# A minibinder against an RNA methyltransferase

A phenylalanine on a loop, followed by a pair of glycines, is the landmark of this site on an RNA methyltransferase from Actinomycetota. Beside it lies a patch rich in methionine, bordered by arginines and lysines.

Target: MAYDEDLAERIRDVVGSARDTSERKMFGGLAFLFGGHMGVVVLGGGGLMIRMAPEAAAALVDDISVAPMVMQGRELDGWLRVSAAAVADEPTLGEWIDRGAGFARSLPPKKPKSATKPAK

Starting binder, 74 residues: SRKEKLLRVWRRLASEIGNEEAKSALEYIADLLDKGRDIEEAKKLFREMRDKLDTDDFIQFYFIFKELIKELKQ

In silico complex, binder last:
């Protein structure tokens, strides 16, 4: 229900006010969208979900602070759960945000049912 | 009752999802659970929705579904 507002504000500082970025409050967290796709989610239970290519995600798992995102017993391809402790350092947070934002921006535009995104 | 409160929250949150398949699935799951049907049927539909929804819609669907399962098993 709630999400880590301090972490969200830190992410806003990294992301800036680029026209292709937006936020979406949702049950369970706050999503940051890049080019209309979720790339970073601030979780209500703490930490982040970060989107990237599935093979890149597999290479970063350490099973301590960075693990595959698991939903009802099945991994969500291309999403990592990253602990809040793992991103306590601002440069490290920036690296994770760049991964998620970069991947989300690489995806094809969504179909028109989502075409009316907020202009910033 | 707690179940009634949860279903009101679910229906409101389902109405906020832009994907009609995800919205219909959440409403169907809420109806199943309101009628005391098996939670395993709801889990089976969850797995089917993973293949039908794009990832962004599926993530939103998941968090609502997870909360229902958590609240109803207490």
């Amino acid at each position: 229900m709630a999400y880590d507002e301090d972490l969200a504000e830190r992410i806003r500082d990294v992301v800036g006010s680029a026209r292709d970025t937006s936020e979406r409050k949702m049950f369970g967290g706050l999503a940051f969208l890049f080019g209309g796709h979720m790339g970073v989610v601030v979780l209500g239970g703490g930490g982040l979900m970060i989107r990237m290519a599935p093979e890149a995600a597999a290479a970063l798992v350490d099973d301590i602070s960075v693990a595959p995102m698991v939903m009802q017993g099945r991994e969500l391809d291309g999403w990592l759960r990253v602990s809040a402790a793992a991103v306590a350092d601002e440069p490290t947070l920036g690296e994770w945000i760049d991964r998620g934002a970069g991947f989300a921006r690489s995806l094809p535009p969504k179909k028109p049912k989502s075409a009316t995104k907020p202009a910033k | 009752s707690r179940k009634e409160k949860l279903l009101r929250v679910w229906r409101r949150l389902a109405s906020e999802i832009g994907n009609e398949e995800a919205k219909s699935a959440l409403e169907y799951i809420a109806d199943l659970l309101d009628k005391g049907r098996d939670i395993e049927e709801a889990k089976k539909l969850f797995r089917e929705m993973r293949d039908k929804l794009d990832t962004d819609d599926f993530i939103q669907f998941y968090f609502i579904f997870k909360e229902l399962i958590k609240e109803l098993k207490q």

The structures and binding effects described here, however plausible, are computed predictions and not measurements.

The binder lays helix 4 across the patch, reaching that phenylalanine, target F27, while helix 3 meets the target loop bearing Q72 and R74. Each step mutates the parent sequence, the best design so far, and is compared with it.

## Helix 4 and the methionine patch

Step 1 is I59F/Q60N. Binder I59 rests against target M26, M49, L76 and W79, and Q60 against target M26 and M38. The pair is predicted to bind far worse. No reliable pose emerges, perhaps because a rigid ring cannot fit the isoleucine's space.

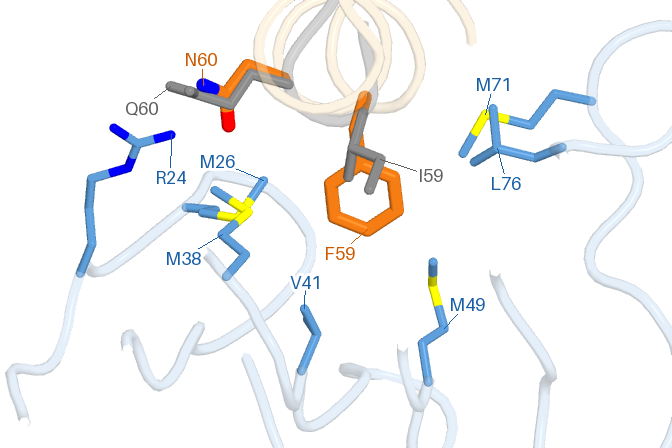
I59F/Q60N near target M26, M38 and M49, with old side chains gray, new ones orange and target residues blue. Dashes in these pictures mark polar contacts in a single prediction; the text counts only contacts that most of the models share.

Step 2, E20K/K44E, reverses charges on helices 2 and 3, where neither residue steadily touches the target. The ranking hardly moves. The replacements also make no lasting contact, and the parent stays.

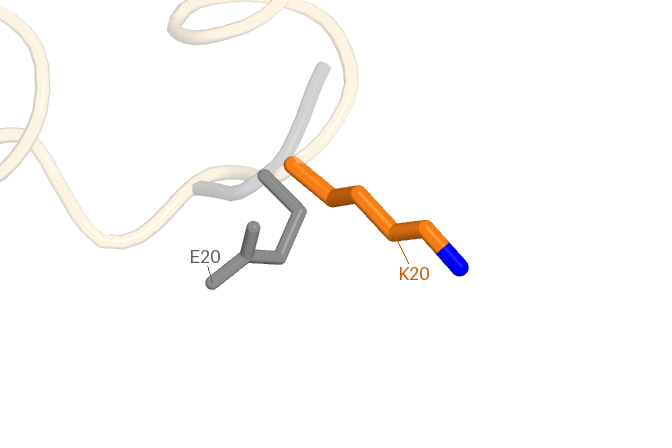
E20K, with no target residue close enough to draw.

Step 3 combines F46N/I59Y, changing binder F46, which lies against target M71 and Q72, along with I59 in the patch. This is expected to hurt badly. The binder again lacks a dependable pose, and either lost packing at 46 or crowding at 59 could be responsible.

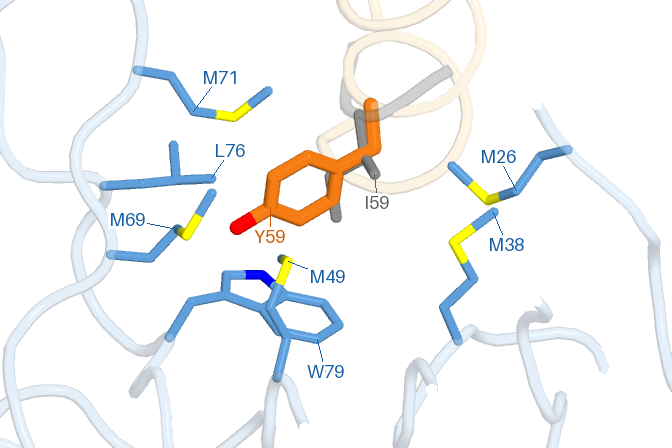
I59Y among target M26, M49, L76 and W79.

Step 4, L13I/I59Q, alters I59 and binder L13, a neighbor of target F27. The modelled interface deteriorates. I13 loses hold of the target, while Q59 touches target M71, L76 and W79 but not M26 or M49. A polar amide probably suits this oily surface poorly.

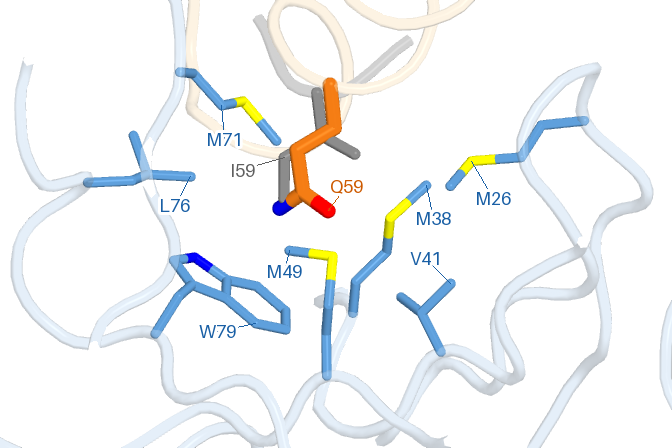
I59Q with target M26, M49, M71, L76 and W79.

Step 5 is F63H/E67I. Binder F63 spans target M26, F27, G28, L43 and M49, and E67 leans on F27. The variant ranks worse. I67 still meets F27, but H63 keeps only F27 and G28, suggesting that the smaller, more polar ring leaves hydrophobic surface uncovered.

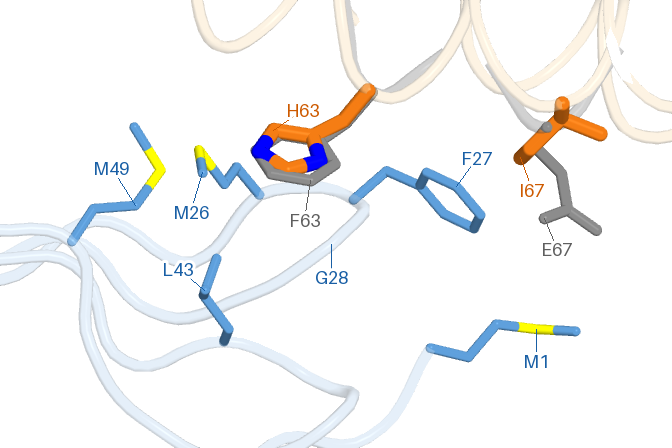
F63H/E67I near target F27, G28, L43 and M49.

## The two loops flanking the patch

Step 6 introduces A22V/F58Y. Binder A22 has no steady partner, and F58 sits against target M71 and L76. The pair is predicted to boost binding greatly and becomes the parent sequence. V22 stays clear of the target. Y58 keeps M71 and hydrogen-bonds to target Q72, as do the backbones of binder K43 and R47. Tyrosine plausibly suits this border between oily and polar surface, though V22 may contribute from within the fold.

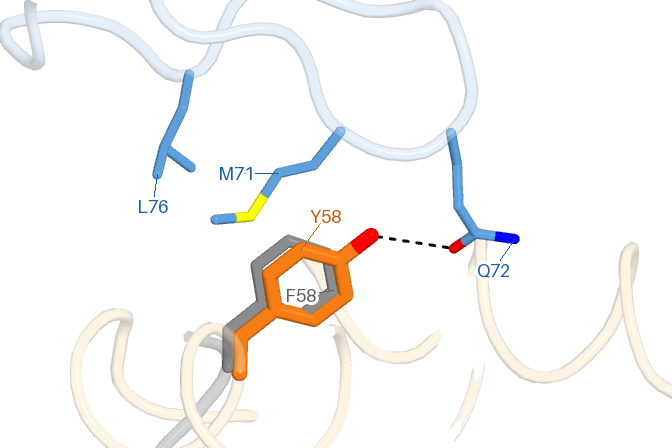
F58Y beside target M71, Q72 and L76.

Step 7, F46N/Y58L, replaces both that tyrosine and binder F46, which also contacts target Q72. The design is predicted to bind much worse. N46 only grazes Q72, L58 scarcely reaches target L76, and helix 3 loses hydrogen bonds to the loop. Together, the rings seem to brace this edge.

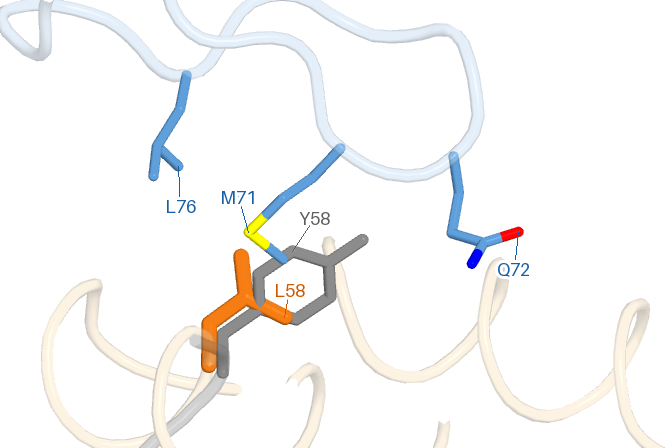
Y58L beside target M71, Q72 and L76.

Step 8 is G18W/F63T. Binder G18 lies in a loop without steady contacts, whereas F63 covers target M26, F27, G28, M49 and M71. The change is expected to hurt. W18 reaches target K113 and T63 hydrogen-bonds to the backbone of target F27, but these apparently cannot replace the ring's broad packing.

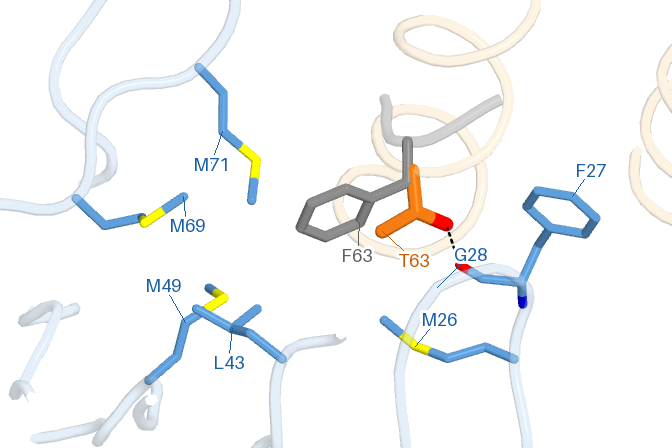
F63T near target M26, F27, G28 and M49.

Step 9 makes R50Q/Q60I. Binder R50 hydrogen-bonds to the backbone of target M71 and E75 and lies against L76 and the like-charged R74; binder Q60 touches target M38. The modelled interface improves, and this becomes the parent sequence. Q50 gives up those bonds but keeps the packing, and I60 adds target R24. Binder R47 shifts its backbone bond from target Q72 to R74, while Y58 now packs on M71 and L76 without its Q72 bond. Relieved repulsion and added hydrophobic contact are both plausible causes.

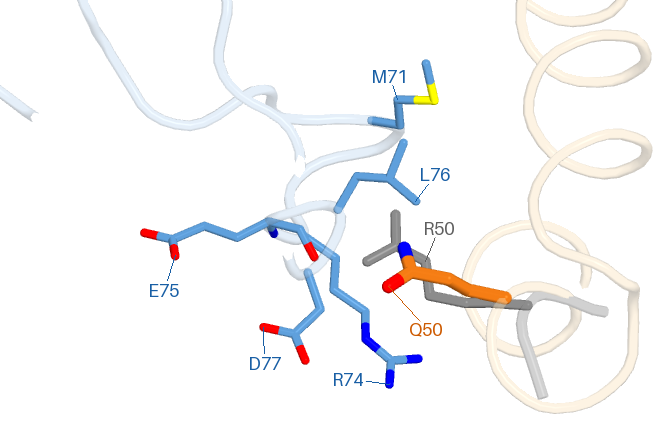
R50Q with target M71, R74, E75 and L76.

## Helix 1 and its neighbors on helix 4

Step 10 tries L13D/I59Y. Binder L13 now just brushes target R24, while I59 nestles among target M26, M38, M49, M71, L76 and W79. The variant ranks far worse. D13 forms a salt bridge with R24, but Y59 misses M26 and M38. As in step 3, the tyrosine may fit poorly, and aspartate could also weaken helix 1.

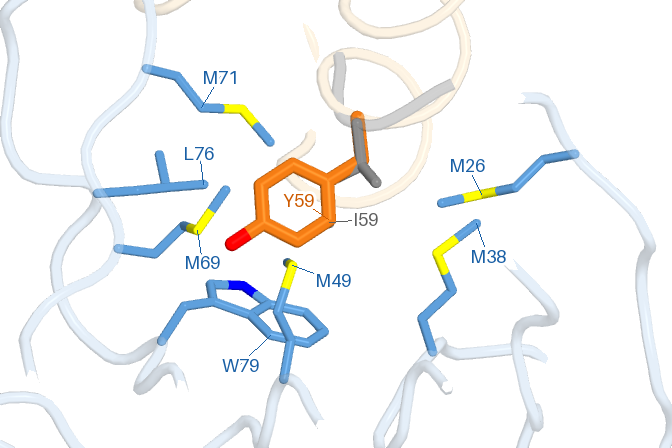
I59Y among target M26, M38, M49 and W79.

Step 11, L6T/L13M, changes binder L6, which packs against target F27, and the marginally engaged L13. It is predicted to diminish binding. M13 reaches F27 but T6 has no steady contact, so the methionine may be an incomplete substitute for L6.

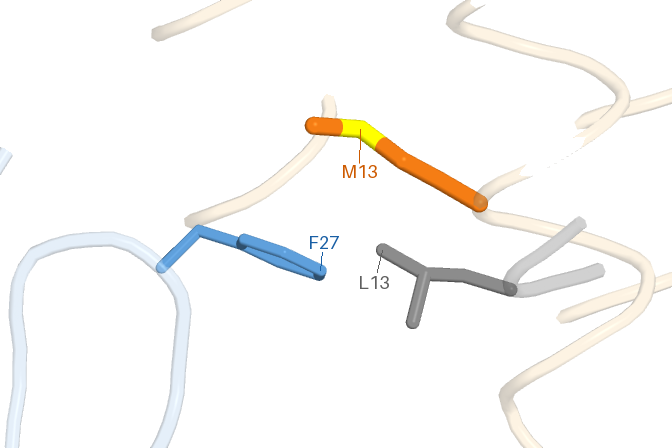
L13M beside target F27, with the old binder laid onto the new pose.

Step 12 is E20F/Y58E. Binder E20 has no stable contact, and Y58 covers target M71 and L76. The pair is predicted to bind worse. F20 finds no partner, while E58 trades the ring's packing for a salt bridge with target R74. Binder R47 also loses contacts with that loop, so the charge pair seems a poor exchange.

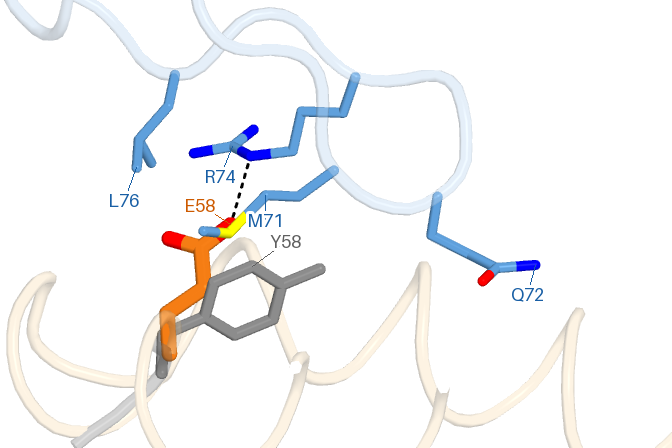
Y58E with target M71, R74 and L76.

## The charged rim

Step 13 makes D56S/I64R. Binder D56 forms salt bridges with target R51 and K110, and both touches M38 and hydrogen-bonds to its backbone; binder I64 rests on target F27. The modelled interface deteriorates. R64 still meets F27, but S56 retains only the M38 packing. The lost polar anchor is the likelier cause, although the mutations are not separated.

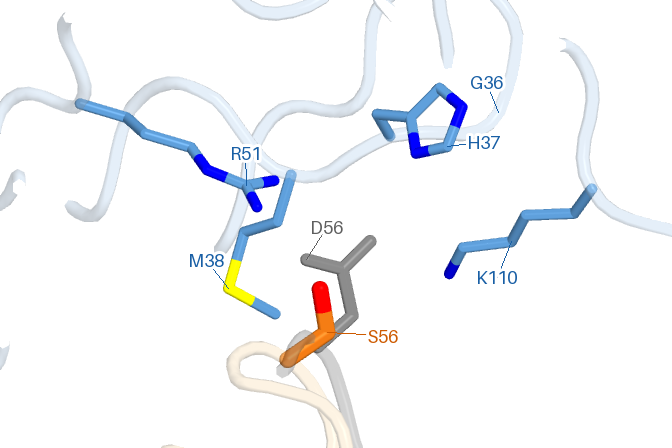
D56S near target M38, R51 and K110.

Step 14, E16K/E20L, involves binder E16, which skims target K113, and the unengaged E20. Predicted binding is essentially unchanged, and the parent stays. Neither new side chain holds the target, suggesting that the E16 contact matters little.

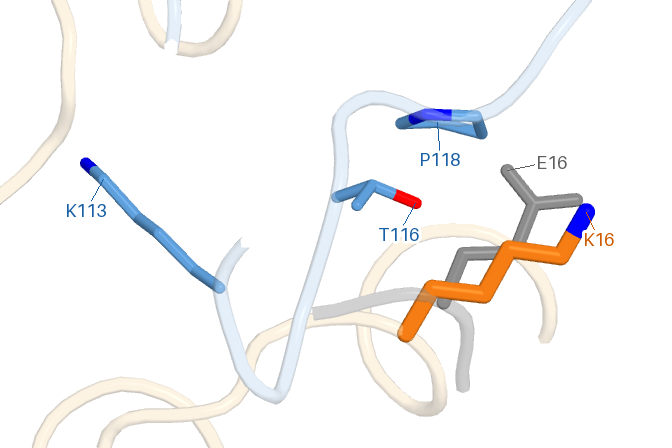
E16K near target K113, T116 and P118.

Step 15 pairs L13S/Y58E, replacing binder L13 at the fringe of target R24 and Y58 on target M71 and L76. This is expected to hurt severely. S13 has no steady partner, and E58 again bridges to target R74 as helix 3 loses contacts. The drop exceeds that in step 12, perhaps because L13 supports the binder's fold, which its target contacts would not reveal.

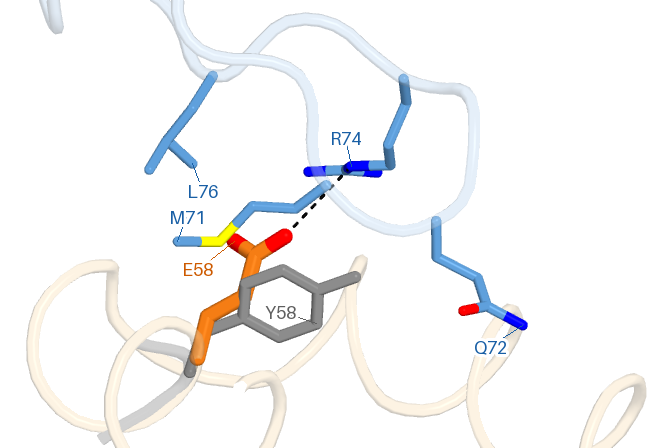
Y58E beside target Q72, R74 and L76.

Step 16 is E20A/K43R, at the unengaged binder E20 and at K43, which lightly touches target Q72. The design ranks about level with the parent, which is kept. A20 makes no steady contact, and R43 preserves both the charge and the light touch.

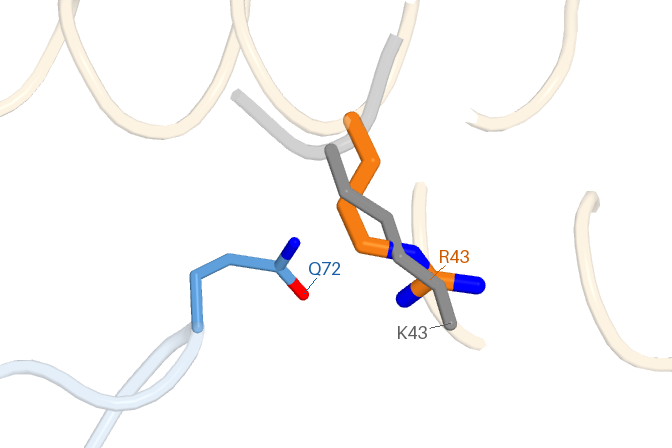
K43R near target Q72.

Step 17 makes Q50E/I59A. Binder Q50 lies against target R74 and L76, and I59 fills the middle of the patch. The pair is predicted to diminish binding sharply. E50 gains a salt bridge to R74, though binder D51 loses its own, and A59 hardly reaches target M26, M49 and M71. Alanine probably leaves a hollow in the interface.

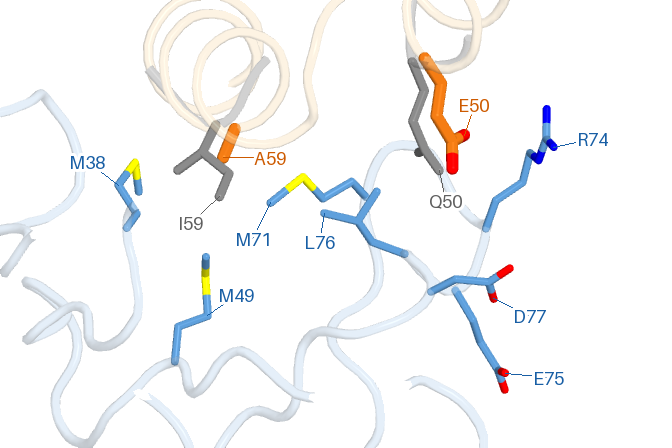
Q50E/I59A with target M49, M71, R74 and L76.

## What this target wants

The best design is the parent from step 9. It carries A22V/R50Q/F58Y/Q60I, has a confidently modelled interface and is predicted to bind far better than the start.

Its sequence: SRKEKLLRVWRRLASEIGNEEVKSALEYIADLLDKGRDIEEAKKLFREMQDKLDTDDYIIFYFIFKELIKELKQ

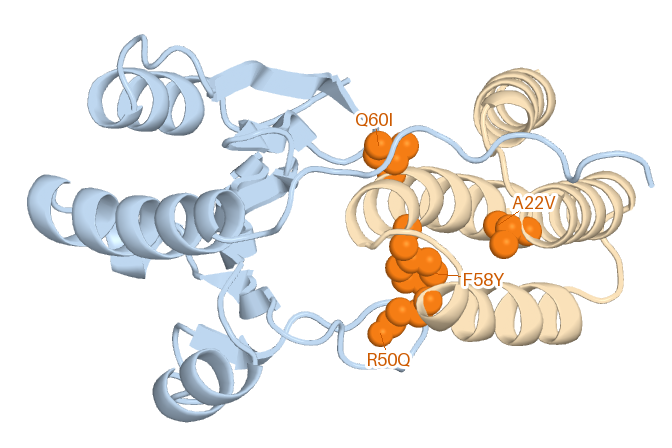
The final complex, with the target pale blue, the binder pale orange and side chains that differ from the start as orange spheres.

Because the mutations come in pairs, each positional preference is an inference. The predictions favor a hydrophobic center on binder helix 4: isoleucine at 59 in the methionine patch, phenylalanine at 63 beside target F27 and G28, and isoleucine at 60 by target M38. Binder L6 helps cover F27, and L13 seems worth keeping.

At the target's Q72 loop, they favor binder Y58 and F46, with neutral glutamine at 50 facing target R74. On the opposite rim, they favor binder D56 against target R51 and K110. Binder positions 16, 20, 43 and 44 appear to tolerate the changes tried.

The models argue against aromatic, polar or tiny side chains at binder position 59, against smaller polar ones at 63, and against giving up hydrophobic packing to gain a salt bridge.